The target is a bacterial RelE/ParE family toxin from a type II toxin-antitoxin system.

Target sequence: MVQVHISRPAEADLEHIFAVSLERWGEDGRARYLALVKAAFHAIASDPKGPTTRDRSALLAGTRSLHLRHVPGDHRVRDPVHVIFYRAGRASVEIVRVLHERMDPGDHLPRPSSRRRARRR

Starting nanobody, numbered sequentially along its chain: QVQLQESGGGLVQPGGSLRLSCAASGFTVGDYDMSWVRQAPGEGREWVSDIWRILSLIYYADSVKGRFTIARDNVKNTLYLLMDSLKSDDTAVYYCARAASENLFGINYAYWGQGTQVTVSS

Every structure here, and every verdict on whether a mutation strengthens binding, weakens it or leaves it alone, comes from computation rather than measurement.

## Step 1: Leu55, Glu102 and Leu104

What happens if the starting nanobody takes Leu55 to Gly, Glu102 to Arg and Leu104 to Thr? Predicted binding is far weaker, so the start remains the baseline. Beforehand, Leu55 grazes target Glu15, Phe18 and Ala19, Glu102 has no stable partner, and Leu104 rests on target Gln3, Val4 and His5. The variant cannot be placed reliably, and no single mutation can take the blame.

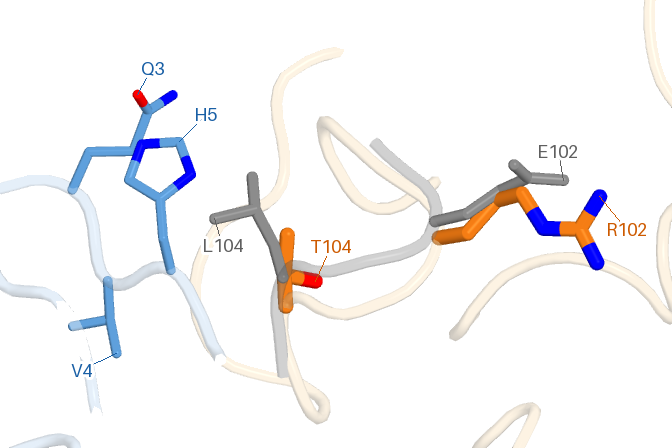
Leu104 to Thr and Glu102 to Arg, overlaid on the baseline pose with target Gln3, Val4 and His5; old side chains are gray, new ones orange and target residues blue. Here and below, any dashes link polar atoms that lie close in one sampled model; the text follows the consensus of the predictions, so the two can differ.

## Step 2: Asn108

How does Asn108 to Phe fare in the binder's CDR3? Predicted affinity decreases sharply, and the mutation is dropped. Asn108 lies against target Gln3 and hydrogen-bonds to the backbone of target Val4. A phenyl ring cannot supply that bond, which may explain the loss, though the variant's position is uncertain.

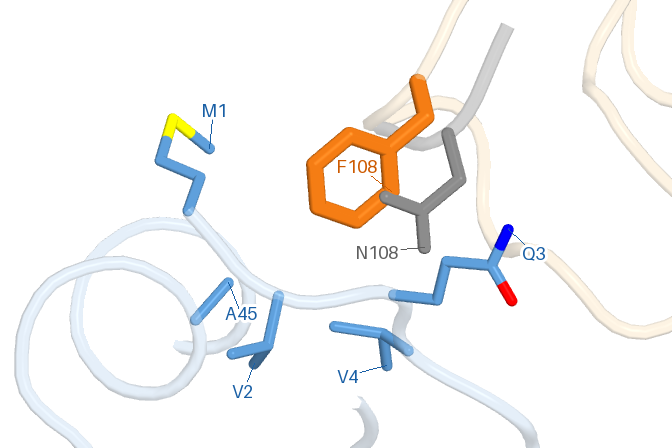
Asn108 to Phe, with target Met1, Gln3 and Val4.

## Step 3: Leu104, Gly106 and Ile107

What about Leu104 to Thr, Gly106 to Trp and Ile107 to Thr, all in CDR3? The set is expected to reduce affinity greatly, so the baseline stands. The backbone of Gly106 originally hydrogen-bonds to target Lys38, while Ile107 touches target Met1, Val4 and His42. No dependable complex emerges; crowding at 106 or lost hydrophobic surface at 107 could be responsible.

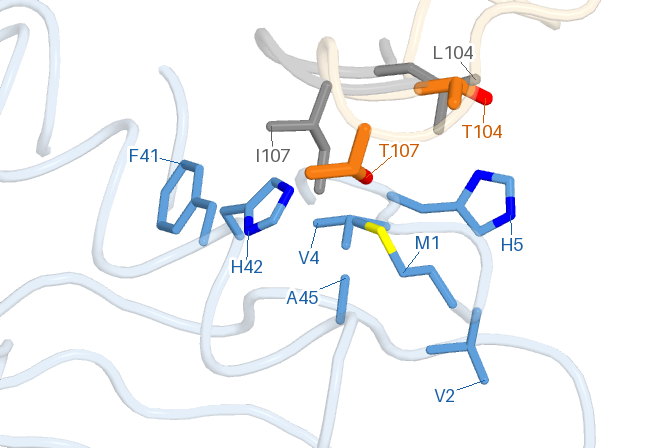
Ile107 to Thr and Leu104 to Thr, with target Met1, Val4, His5 and His42.

## Step 4: Tyr59

What does Tyr59 to Asn do in the binder's CDR2? Predicted binding is weaker, and Tyr stays. Its ring lies against target Ala35 and Lys38. The small, neutral amide probably gives up that packing without compensation, but the modelled complex is too uncertain to confirm this.

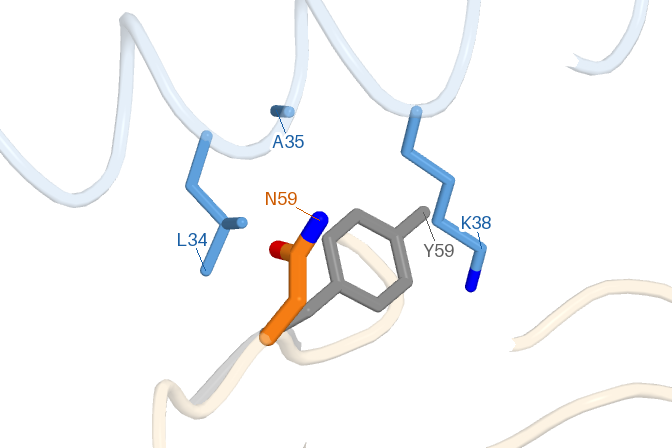
Tyr59 to Asn, with target Leu34, Ala35 and Lys38.

## Step 5: Ile54, Gly106 and Ile107

Where do Ile54 to Val, Gly106 to Tyr and Ile107 to Thr take the binder? Predicted affinity decreases steeply, and none is kept. Ile54 only brushes target Glu11, Leu14 and Glu15, and the variant has no trustworthy placement. As in step 3, an aromatic residue at 106 accompanies Thr107, which casts suspicion on that pair without separating them.

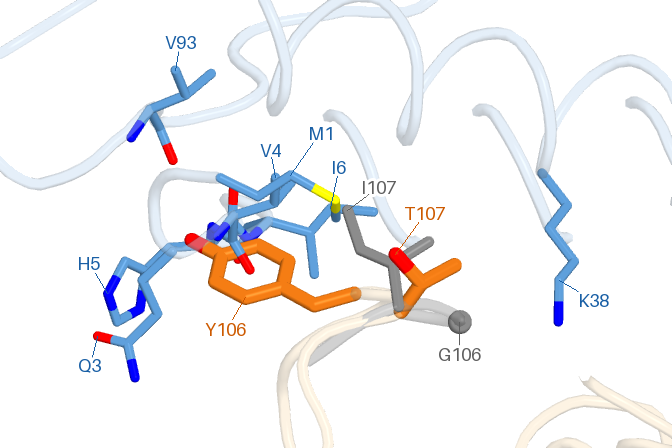
Ile107 to Thr and Gly106 to Tyr, overlaid on the baseline pose with target Met1, Val4 and Lys38.

## Step 6: Leu104

And Leu104 to Thr by itself? Predicted binding is stronger, making this the new baseline. Thr104 only skims target Val4 and His5, and binder Ile107 loses target Met1. However, binder Asn103 gains packing and a hydrogen bond with target His5, and binder Tyr59 reaches target Leu34.

Threonine favors extended backbones and may help the loop settle beside this target strand. The losses in steps 1 and 3 therefore seem to involve the accompanying mutations.

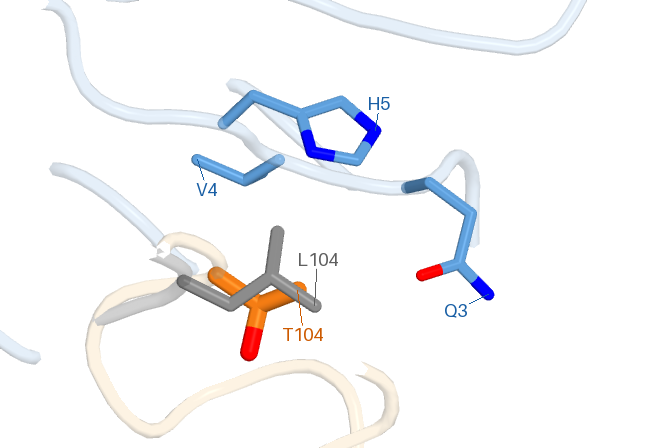
Leu104 to Thr, with target Gln3, Val4 and His5.

## Step 7: Tyr59

What if the binder gains a charge through Tyr59 to Asp? This is expected to enhance affinity, and Asp59 joins Thr104 in the baseline. Packing against target Leu34, Ala35 and Lys38 gives way to a salt bridge with Lys38, something the neutral Asn of step 4 cannot form.

Elsewhere, binder Phe105 gains packing and a backbone hydrogen bond with target Val4, and Thr104 meets target Gln3. These gains apparently outweigh losing the contacts of Asn103 with target His5 and a salt bridge from binder Asp62 to target Arg76.

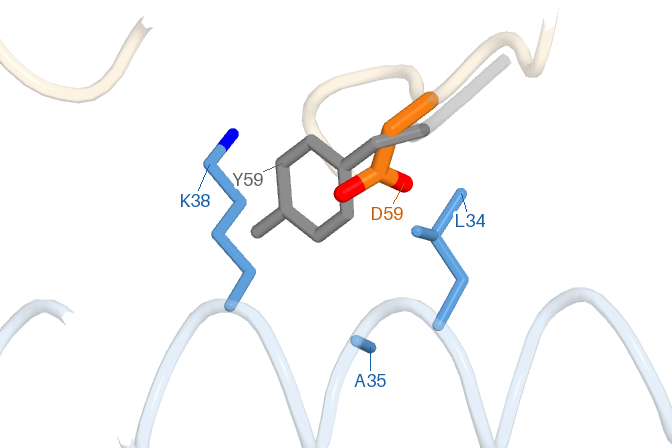
Tyr59 to Asp, with target Leu34, Ala35 and Lys38.

## Step 8: Ile54

How does the binder respond to Ile54 to His? Predicted binding is much weaker, so Ile is retained. In the baseline it sits against target Glu11. A polar ring may fit this spot poorly, but without a credible model of the complex that remains a guess.

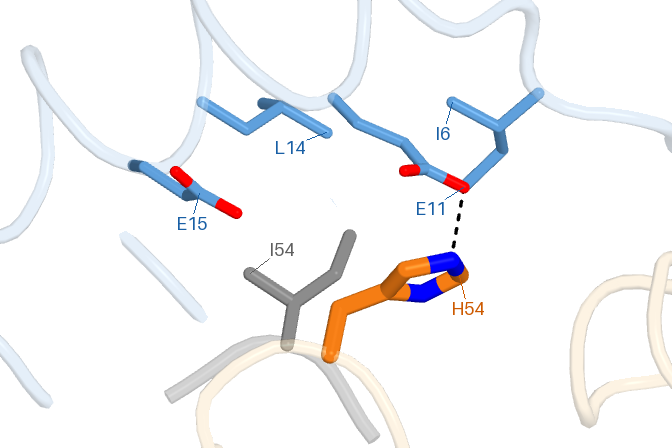
Ile54 to His, with target Glu11, Leu14 and Glu15.

## Step 9: Tyr109

What follows from Tyr109 to Pro in CDR3? Predicted affinity is essentially unchanged, and the baseline keeps Tyr. Neither residue makes lasting contact with the target. Binder Asp59 adds packing against target Lys38 and binder Asn108 adds a backbone hydrogen bond to target Gln3, with no evident benefit.

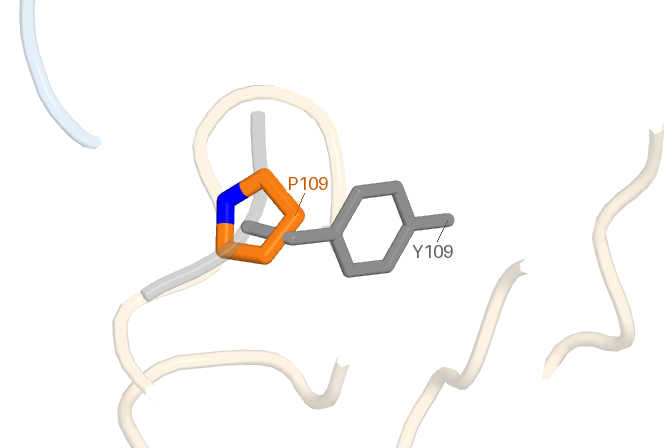
Tyr109 to Pro, with no target residue near enough to show.

## Step 10: Leu57

What does shortening binder Leu57 to Val do? Predicted affinity decreases greatly, and Leu stays. Leucine spans target Phe18, Arg30 and Leu34, whereas valine reaches only Leu34. Reach across this helical surface seems to matter, and new contacts from binder Trp52 and Leu55 to target Phe18 do not compensate.

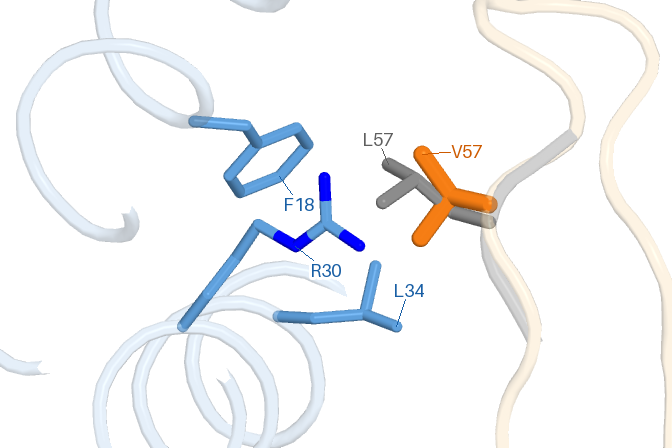
Leu57 to Val, with target Phe18, Arg30 and Leu34.

## Step 11: Arg53, Leu55 and Phe105

How do Arg53 to Lys, Leu55 to Val and Phe105 to Tyr work together in the binder? Predicted binding is far weaker, and all are discarded. Lys53 preserves the salt bridge to target Glu11, and Val55 still touches target Glu15.

Tyr105 keeps its backbone bond to target Val4 and its contact with Ile6, but loses packing against Val4, Lys38 and Phe41. A hydroxyl in a largely hydrophobic site is a plausible cause, although it is never tested alone.

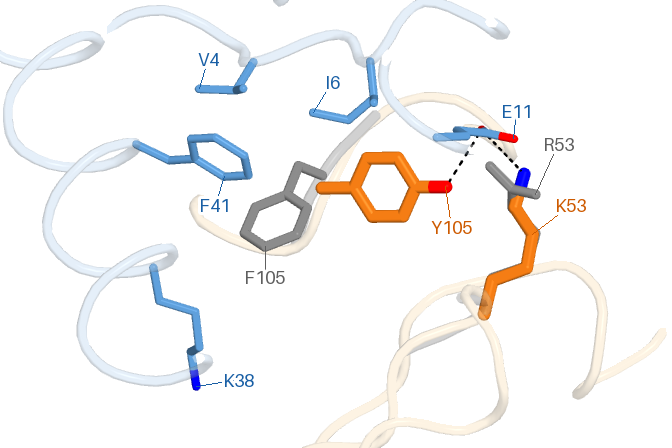
Phe105 to Tyr and Arg53 to Lys, with target Val4, Ile6, Glu11, Lys38 and Phe41.

## Step 12: Asp59

What if binder Asp59 lengthens to Glu? This is expected to reduce affinity substantially, so Asp remains. Glu retains the salt bridge with target Lys38 and adds contact with Ala35. Yet binder Phe105 loses its backbone bond and packing with target Val4, and Thr104 leaves target Gln3. The longer side chain may shift the binder enough to disturb CDR3.

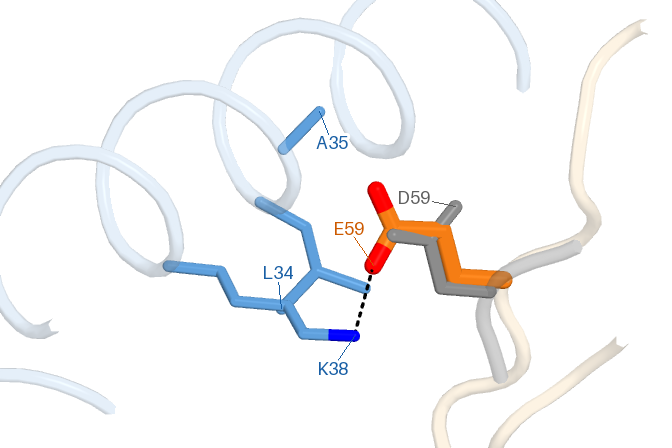
Asp59 to Glu, with target Leu34, Ala35 and Lys38.

## Step 13: Asn103

What comes of Asn103 to Tyr in CDR3? Predicted binding holds about level, and the mutation is not adopted. Both residues form a backbone-to-backbone hydrogen bond with target Ile6, and Tyr also leans on target His5. This position seems to contribute mainly through its backbone.

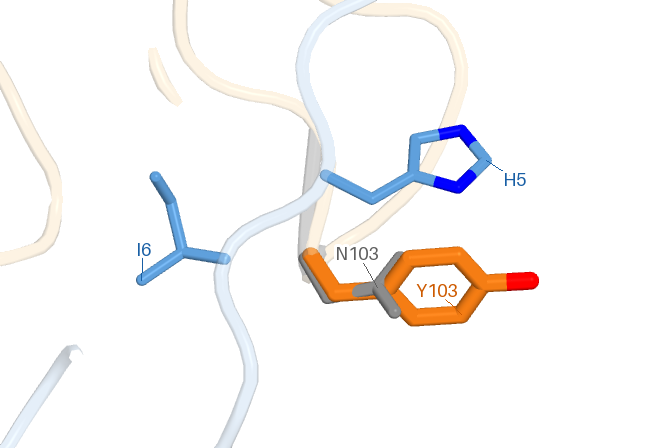
Asn103 to Tyr, with target His5 and Ile6.

## Step 14: Leu55

And binder Leu55 to Gly on its own? Predicted affinity decreases markedly, leaving the baseline intact. Leucine packs against target Glu15, which glycine hardly reaches. Lost packing and a more flexible CDR2 could both contribute, and may also have played a part in step 1.

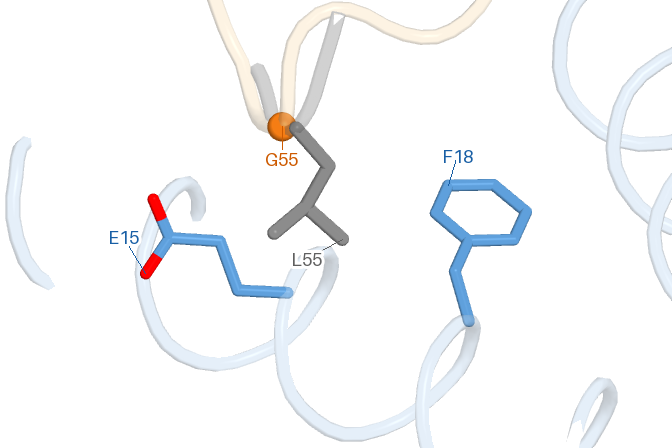
Leu55 to Gly, with target Glu15 and Phe18.

## Step 15: Asp59, Ser101 and Tyr109

What happens when the binder combines Asp59 to Tyr, Ser101 to Asp and Tyr109 to Pro? Predicted binding is far stronger, and all three enter the baseline. Tyr59 trades the salt bridge for packing against target Ala35 and Lys38. Binder Trp52 gains target Phe41, Ile107 takes over from Phe105 against target Lys38, and Asn108 adds a backbone hydrogen bond to target Gln3.

Positions 101 and 109 have no stable target partner before or after. Since Asp59 outperforms Tyr in step 7 and Pro109 alone is neutral, the contacts do not readily explain the gain. The combination may favor a suitable CDR3 shape, but Asp101 is never isolated.

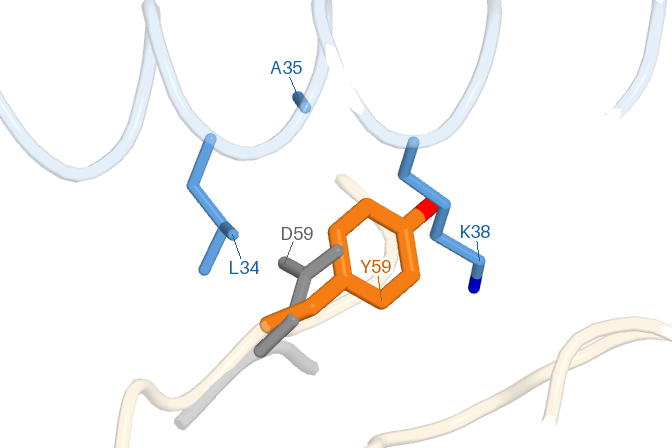
Asp59 to Tyr, with target Leu34, Ala35 and Lys38.

## What the target wants

The best design overall comes from step 15, with predicted binding far stronger than at the start. It carries Ser101 to Asp, Leu104 to Thr and Tyr109 to Pro, with Tyr59 restored.

Final sequence: QVQLQESGGGLVQPGGSLRLSCAASGFTVGDYDMSWVRQAPGEGREWVSDIWRILSLIYYADSVKGRFTIARDNVKNTLYLLMDSLKSDDTAVYYCARAADENTFGINPAYWGQGTQVTVSS

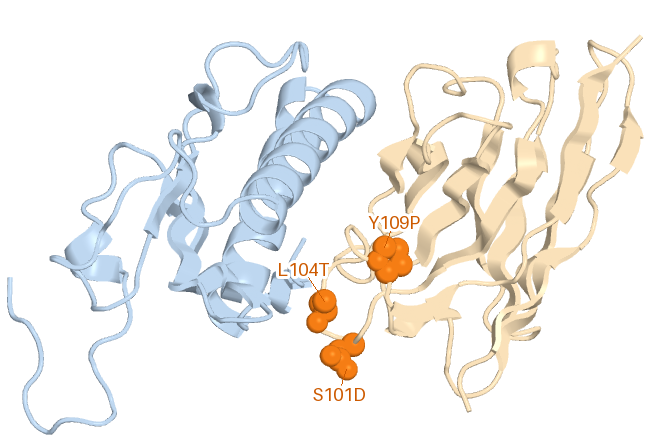
The final complex, with the target pale blue, the binder pale orange and side chains that differ from the start as orange spheres.

Against the target's helices, the predictions favor a CDR2 that mixes charge with packing. Binder Asp50 and Arg53 pair with target Lys38 and Glu11, respectively, and Trp52 covers target Leu34, Lys38 and Phe41, though none of these is varied alone. Ile is preferred to His at 54, Leu to Gly at 55, and Leu to the shorter Val at 57. Position 59 suits Tyr or Asp depending on its context, while Asn and Glu fare poorly.

Along the target's N-terminal strand, the predictions favor backbone hydrogen bonds from binder positions 103, 105 and 108, with Thr rather than Leu at 104. The best design keeps hydrophobic Phe105 and Ile107 against target Val4 and Phe41, and carries Asp101 and Pro109 together. The predictions argue against Phe at 108 and, less certainly because they appear only in combinations, against Tyr at 105, bulky residues at 106 and Thr at 107.